The target is an addiction module antidote protein of the HigA family, from Enterobacterales.

Target sequence: MSTEKSEPTTVGEMLNEEFLIPLNISPNELAALMGTSHERIRLIIENGQRLTPEEAMLFSEIFSTDVLFWTRLQKIHDAWASK

Starting nanobody, numbered sequentially along the chain: QVQLVESGGGLAQAGGSLRLSCAASGRTSSIHIMAWFRQPPGKEREFVAAGFGSFGTTYYADSVKGRFTISRDNAKNTVYLQMNSLKPEDTAVYYCAAFARNYDGPRPVDAYWGQGTQVTVSS

Modelled complex:
């Protein structure tokens, strides 16, 4: 396992800082687009909650990422957090 | 690289209907989601409806379910919002949005927004 001294980017940070803000989409608007609650999106962004497989697939569709982009990002953070 | 033009807004009576159109031009083959948002007076912009892919999947805000229908004409690169049973709370500027693949930018998607069309529903 590679050792990383700083916390890797969370899924929530990536979502908010690299997608929502630059695309001018609010967390509320994303939640509604996904058919989920604003509270769920808030937990992902603010509390670093993990994505479900269904949520990762929707993010990949909405943001046109590689289908494994979000799951790989999540796994990297999980590996760091388990140390 | 994508331009969106909304049309079809106007004044309606409560219980009435309007049909909004959003014509997309430019690199339209990169578009994978078309959506409608609205901004009521003095409030934040909110989601209305979206169609994914060739509308294999659609989503609606709870406040419009059963009253509004999103549809598209792929040959014309146009999306429609059929608004039935209009209520005064549907009064807003309606914006069309497109999410398109971006092969050259810092992220793999761009969002494009139209200039908006006003819908006013009187009681």
């Amino acid at each position: 396992m590679s050792t990383e001294k700083s916390e890797p980017t969370t899924v929530g940070e990536m979502l908010n800082e690299e997608f929502l803000i630059p695309l001018n989409i609010s967390p509320n608007e994303l939640a509604a687009l996904m058919g989920t609650s604003h509270e769920r999106i808030r937990l992902i962004i603010e509390n670093g909650q993990r994505l479900t497989p269904e949520e990762a697939m929707l993010f990949s569709e909405i943001f046109s990422t590689d289908v494994l982009f979000w799951t790989r990002l999540q796994k990297i953070h999980d590996a760091w957090a388990s140390k | 690289q994508v331009q969106l033009v909304e049309s079809g807004g106007g004044l309606a009576q409560a219980g009435g209907s309007l049909r909004l159109s959003c014509a997309a031009s430019g690199r339209t083959s990169s578009i994978h989601i078309m959506a409608w948002f609205r901004q009521p007076p003095g409030k934040e912009r909110e989601f209305v409806a979206a169609g994914f892919g060739s509308f294999g999947t659609t989503y609606y805000a709870d406040s419009v379910k059963g009253r509004f229908t999103i549809s598209r004409d792929n040959a014309k690169n146009t999306v429609y919002l059929q608004m039935n049973s209009l209520k005064p709370e549907d009064t807003a500027v309606y914006y069309c949005a497109a999410f398109a693949r971006n092969y050259d930018g810092p992220r793999p998607v761009d969002a494009y927004w139209g200039q908006g069309t006003q819908v006013t529903v009187s009681s």

All structures and binding outcomes here are computer predictions, not measurements.

## Trial 1: R107->N

The first substitution was R107->N, in the nanobody's CDR3 loop. The arginine hydrogen-bonded to the backbone of target E18 and lay against target P22 and L23.

Computed binding went down sharply, and the variant had no reliable docking position. Asparagine can form hydrogen bonds, but is probably too short to reach that backbone while covering the nonpolar surface beside it. The starting design remained the reference, the best design so far and the base for the next trial.

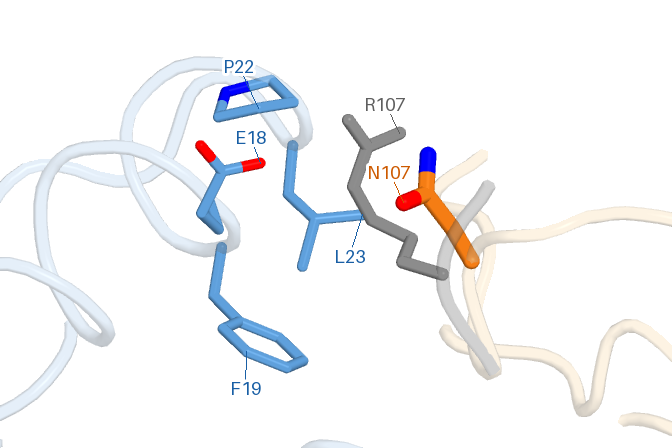
R107->N near target E18, F19, P22 and L23, with the old side chain gray, the new one orange and target residues blue. Each close-up shows one of several predicted models, with close polar atoms joined by dashes; a bond that most other predictions lack is treated as absent in the text.

## Trial 2: P108->F

Next door in CDR3, P108->F replaced a proline that rested on target F19, S64 and T65.

Computed binding went down, with no dependable placement on the target. Proline is compact and restricts the backbone, so phenylalanine may have crowded the site or loosened the loop. The proline stayed.

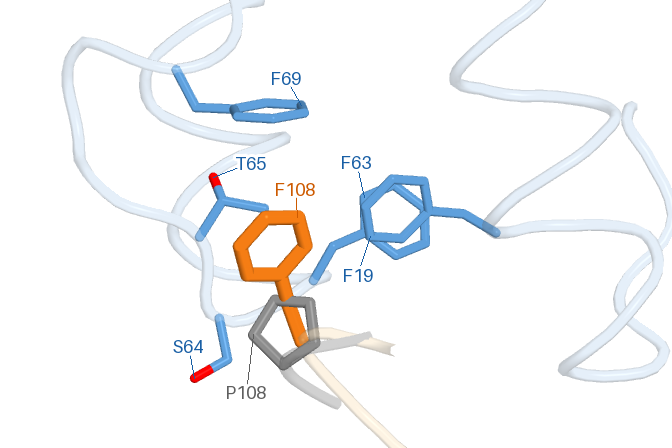
P108->F with target F19, F63, S64, T65 and F69.

## Trial 3: Y59->M

Y59->M changed a CDR2 tyrosine that only grazed target L33 and L58.

Computed binding went up by a wide margin, and this became the reference. The methionine brushed target A32, L33, M34 and G35. Elsewhere, binder H32 gained a hydrogen bond to target S64 and binder W113 settled against target I25, while binder F52 lost its packing on target I62. A flexible side chain may have let the whole nanobody seat better than a rigid ring did, since methionine's own light contacts hardly explain the gain.

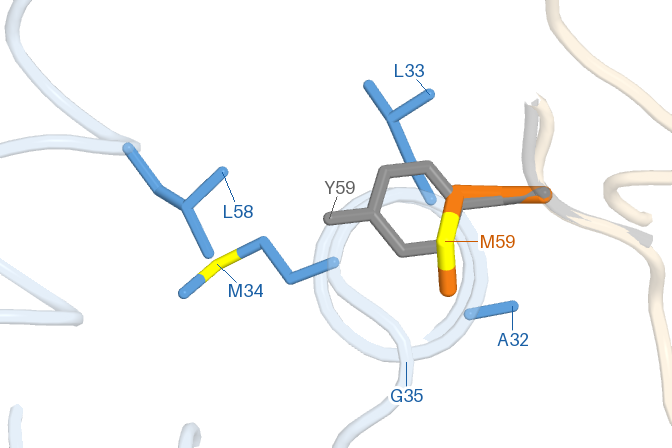
Y59->M with target A32, L33, M34, G35 and L58.

## Trial 4: M59->Y and A111->Q

M59->Y restored the tyrosine beside target residues 32 to 35, while A111->Q replaced a CDR3 alanine that sat against target L23.

The pair sent computed binding far down and left the binding position uncertain. Undoing the methionine could explain this alone. A polar glutamine may also suit leucine poorly, but its effect could not be separated. Neither substitution was kept.

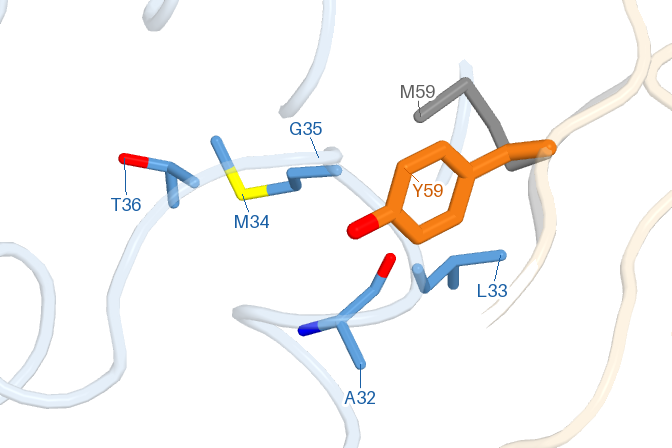
M59->Y, laid onto the earlier design's pose, with target A32, L33, M34, G35 and T36.

## Trial 5: F99->W and D110->T

Both F99->W and D110->T fell in CDR3. The phenylalanine packed against target I25 and I62, whereas the aspartate just skimmed target L23.

Computed binding dropped steeply, no convincing complex emerged, and the reference stood. Tryptophan may be too large for the space by the isoleucines, though the branched threonine could also have disturbed the loop.

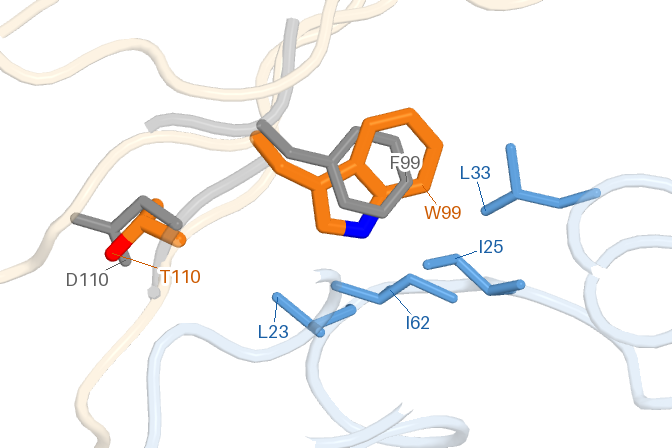
F99->W and D110->T with target L23, I25, L33 and I62.

## Trial 6: R107->H

R107->H put a histidine in place of the CDR3 arginine that bonded to the backbone of target E18 and covered target P22 and L23.

Computed binding went down, so the arginine stayed. Histidine leaned on E18 but lost the hydrogen bond and the packing on P22 and L23. Binder F99 picked up a contact with target L33. As with asparagine, the likely shortcoming was reach: arginine offers a long, partly nonpolar stem with hydrogen bond donors at its tip.

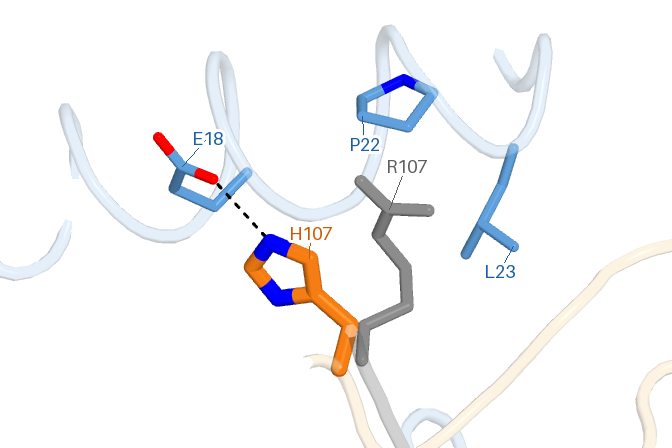
R107->H with target E18, P22 and L23.

## Trial 7: D110->S

D110->S removed the negative charge from a CDR3 residue in only faint contact with target L23.

Computed binding was essentially unchanged, and the reference kept its aspartate. Serine touched L23 just as lightly, suggesting that the charge here contributed little.

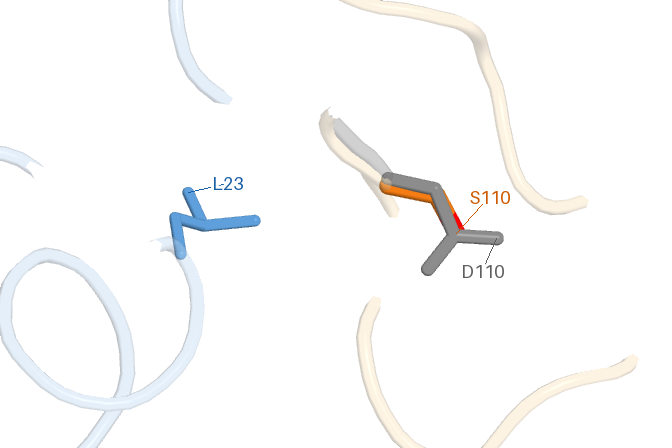
D110->S with target L23.

## Trial 8: F99->R

With F99->R, a positively charged side chain replaced the CDR3 ring lying against target I25 and I62.

A large fall in computed binding followed, with no trustworthy docked structure, and the substitution was dropped. Isoleucines offer nothing to compensate a charge taken out of water, which probably made arginine a poor partner for them.

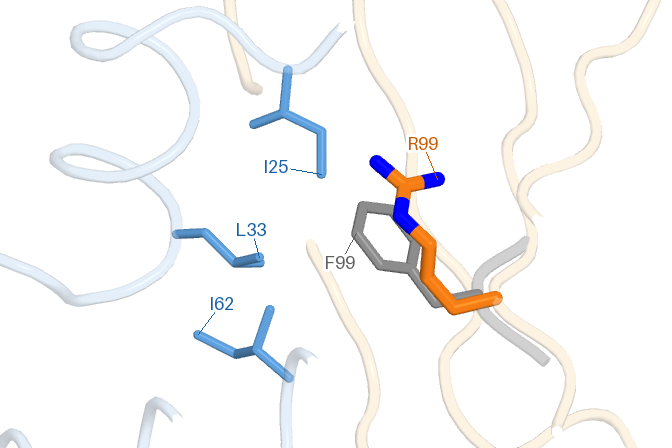
F99->R with target I25, L33 and I62.

## Trial 9: F99->P and P108->S

F99->P removed the ring contacting target I25 and I62, and P108->S replaced the proline on target F19, S64 and T65.

Down went computed binding, by a long way, and the nanobody could not be placed with confidence. Both substitutions gave up nonpolar surface and altered the backbone freedom of CDR3, so either could have been responsible. Both were discarded.

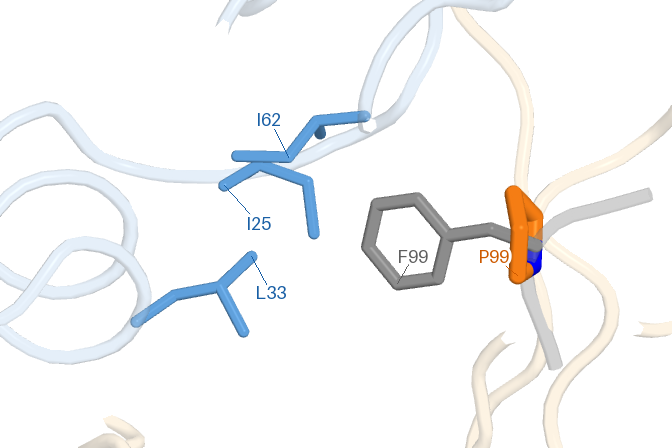
F99->P, laid onto the earlier design's pose, with target I25, L33 and I62.

## Trial 10: R101->W and V109->F

R101->W and V109->F brought aromatic rings into CDR3. In the reference, the arginine made only glancing contact with target S64, while the valine nestled against target F19, L23 and F63.

Computed binding went down heavily, and the arrangement of the complex was unresolved. Phenylalanine may have overfilled a hydrophobic site that valine already fitted, but the tryptophan could share the blame. The reference was unchanged.

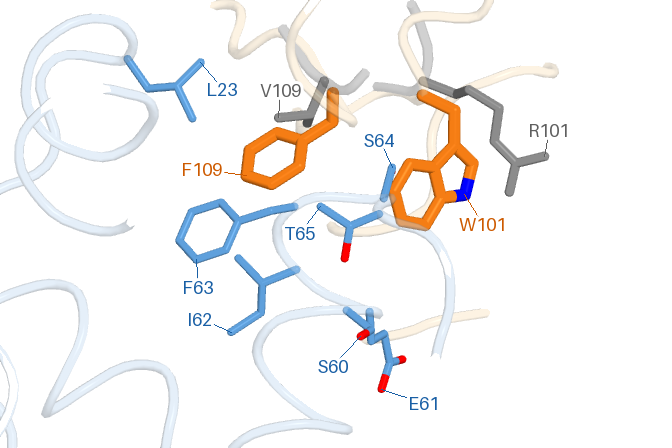
V109->F and R101->W, laid onto the earlier design's pose, with target L23 and S60 through T65.

## Trial 11: M59->F and P108->Q

M59->F exchanged the CDR2 methionine skimming target residues 32 to 35. With it came P108->Q, at the CDR3 contact with target F19, S64 and T65.

Together they took computed binding far down, and neither was retained. Phenylalanine grazed only target L33, and glutamine lost the packing on F19, merely brushing target F63, S64, T65 and D66. Binder F52 regained target I62, while binder H32 lost its bond to target S64 and binder W113 left target I25. That reversed the shifts seen in trial 3, hinting that a ring at binder position 59 favors the earlier seating, although the glutamine may have been costly too.

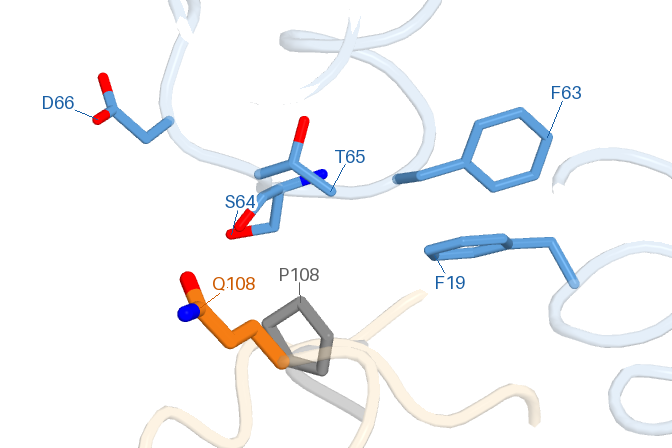
P108->Q with target F19, F63, S64, T65 and D66.

## Trial 12: F52->I and R101->P

F52->I changed a CDR2 ring that packed on target L33, and R101->P changed the CDR3 arginine at the fringe of target S64.

The result was a steep decline in computed binding, without a credible binding position. Isoleucine might not reach L33 as well, or proline might have bent CDR3 out of shape. The reference carried on without either.

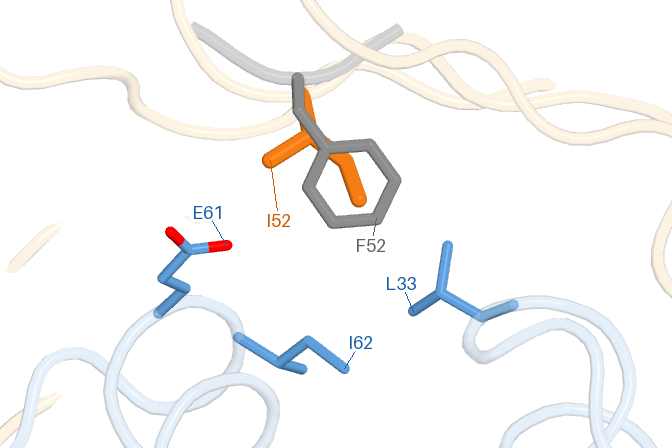
F52->I with target L33, E61 and I62.

## Trial 13: R101->D

R101->D reversed the charge of the CDR3 residue that hardly touched target S64.

Computed binding went up, making this the new reference. The aspartate formed a hydrogen bond with S64. Its short side chain probably held an acceptor at a suitable distance from the serine, where the long, mobile arginine had made little contact in the previous reference.

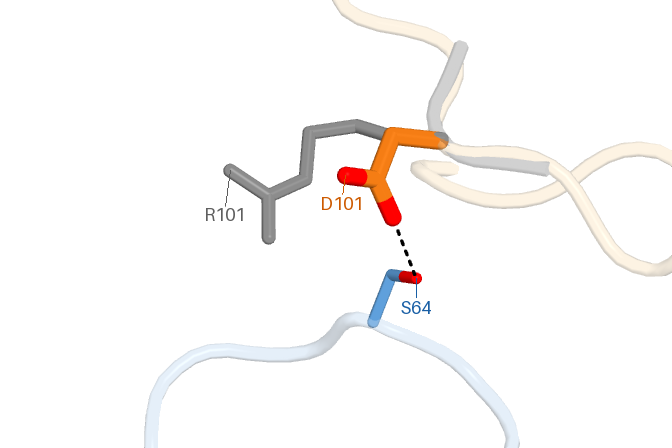
R101->D with target S64.

## Trial 14: P108->M and D110->L

P108->M and D110->L placed flexible hydrophobic side chains in CDR3. The proline had lain on target F19, S64 and T65, and the aspartate at the edge of target L23.

Computed binding went down substantially, so both were set aside. Methionine kept only the packing on T65, and leucine still scarcely met L23, though binder F37 gained a contact with target I25. Losing the proline's fit is a plausible cause, consistent with trial 2, but the leucine's share is unknown.

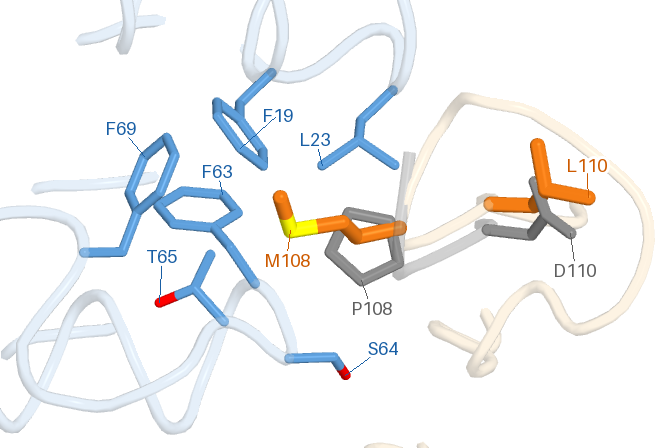
P108->M and D110->L with target F19, L23, F63, S64, T65 and F69.

## Trial 15: D110->P

D110->P put a proline at the CDR3 position that lightly touched target L23.

Computed binding fell a long way, no well-defined complex was predicted, and the aspartate remained. Since serine had been tolerated, the trouble probably lay in the backbone. Proline restricts its angles and removes an amide hydrogen, which could displace the neighboring binder residues P108 and V109.

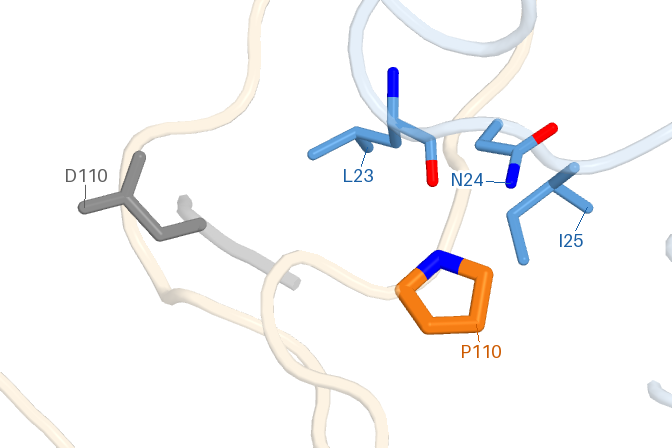
D110->P, laid onto the earlier design's pose, with target L23, N24 and I25.

## Trial 16: T57->K and A111->V

T57->K changed a CDR2 threonine with no consistent target contact, and A111->V enlarged the CDR3 alanine resting on target L23.

With this pair computed binding went up, and both entered the reference. Lysine formed a salt bridge with target E61, and valine maintained the packing on L23. Meanwhile binder F99 lost its packing on target I25, and binder V109 its packing on L23. The new charge pair and a fuller nonpolar side chain against the leucine are both plausible contributors, but neither was tested alone.

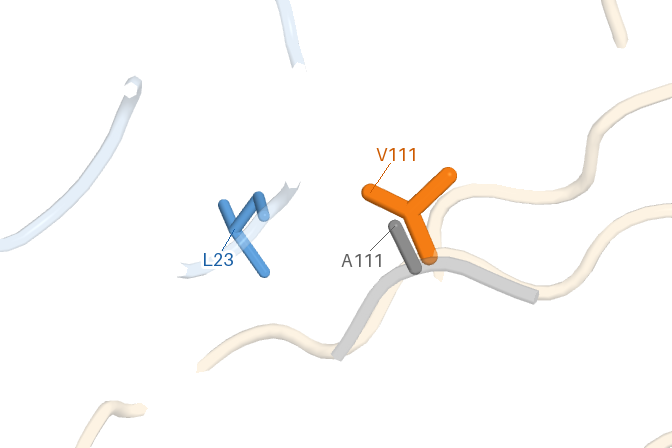
A111->V with target L23.

## The best design

The design from trial 16 was the best overall, carrying T57->K, Y59->M, R101->D and A111->V. Its computed binding was far above that of the starting nanobody, and its interface was predicted with confidence.

Final sequence: QVQLVESGGGLAQAGGSLRLSCAASGRTSSIHIMAWFRQPPGKEREFVAAGFGSFGKTMYADSVKGRFTISRDNAKNTVYLQMNSLKPEDTAVYYCAAFADNYDGPRPVDVYWGQGTQVTVSS

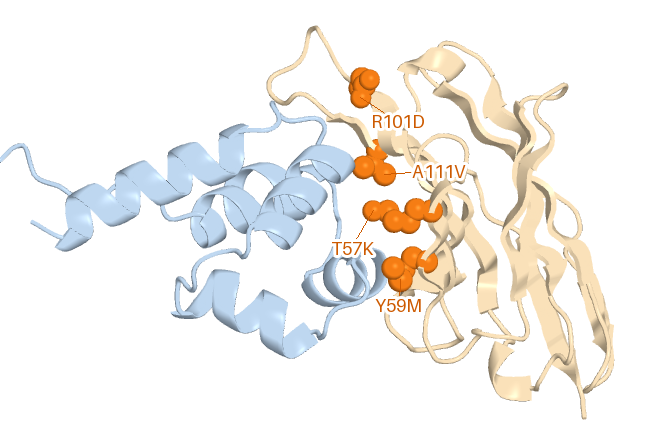
The whole final complex, with the target pale blue, the binder pale orange and side chains that differ from the start as orange spheres.

## What this target wants

The predictions favor closely fitted nonpolar side chains against the target's hydrophobic, largely helical surface. In CDR3, that means P108 and V109 on target F19, with V109 also meeting target F63, a small hydrophobic residue such as V111 on target L23, and F99 against target L33 and I62. In CDR2, flexible M59 by target L33 and G35 was preferred to tyrosine. Binder I33, F37, F47, F52 and W113 supplied further packing, though none was varied alone.

Among polar contacts, the predictions favor long R107 reaching the backbone of target E18, and short D101 bonding to target S64. K57 paired with target E61 in the best design, though its separate contribution is unknown. Binder H32 bonded to target S64 and the backbone of target E61 and I62, and framework R45 to target E29 and the backbone of target N24, both untested by substitution.

The predictions argue against shortening binder R107, replacing P108, putting a positive charge at 99 or introducing proline at 110, where serine was tolerated. Extra aromatic bulk in CDR3 never raised computed binding, although most of those substitutions came in pairs.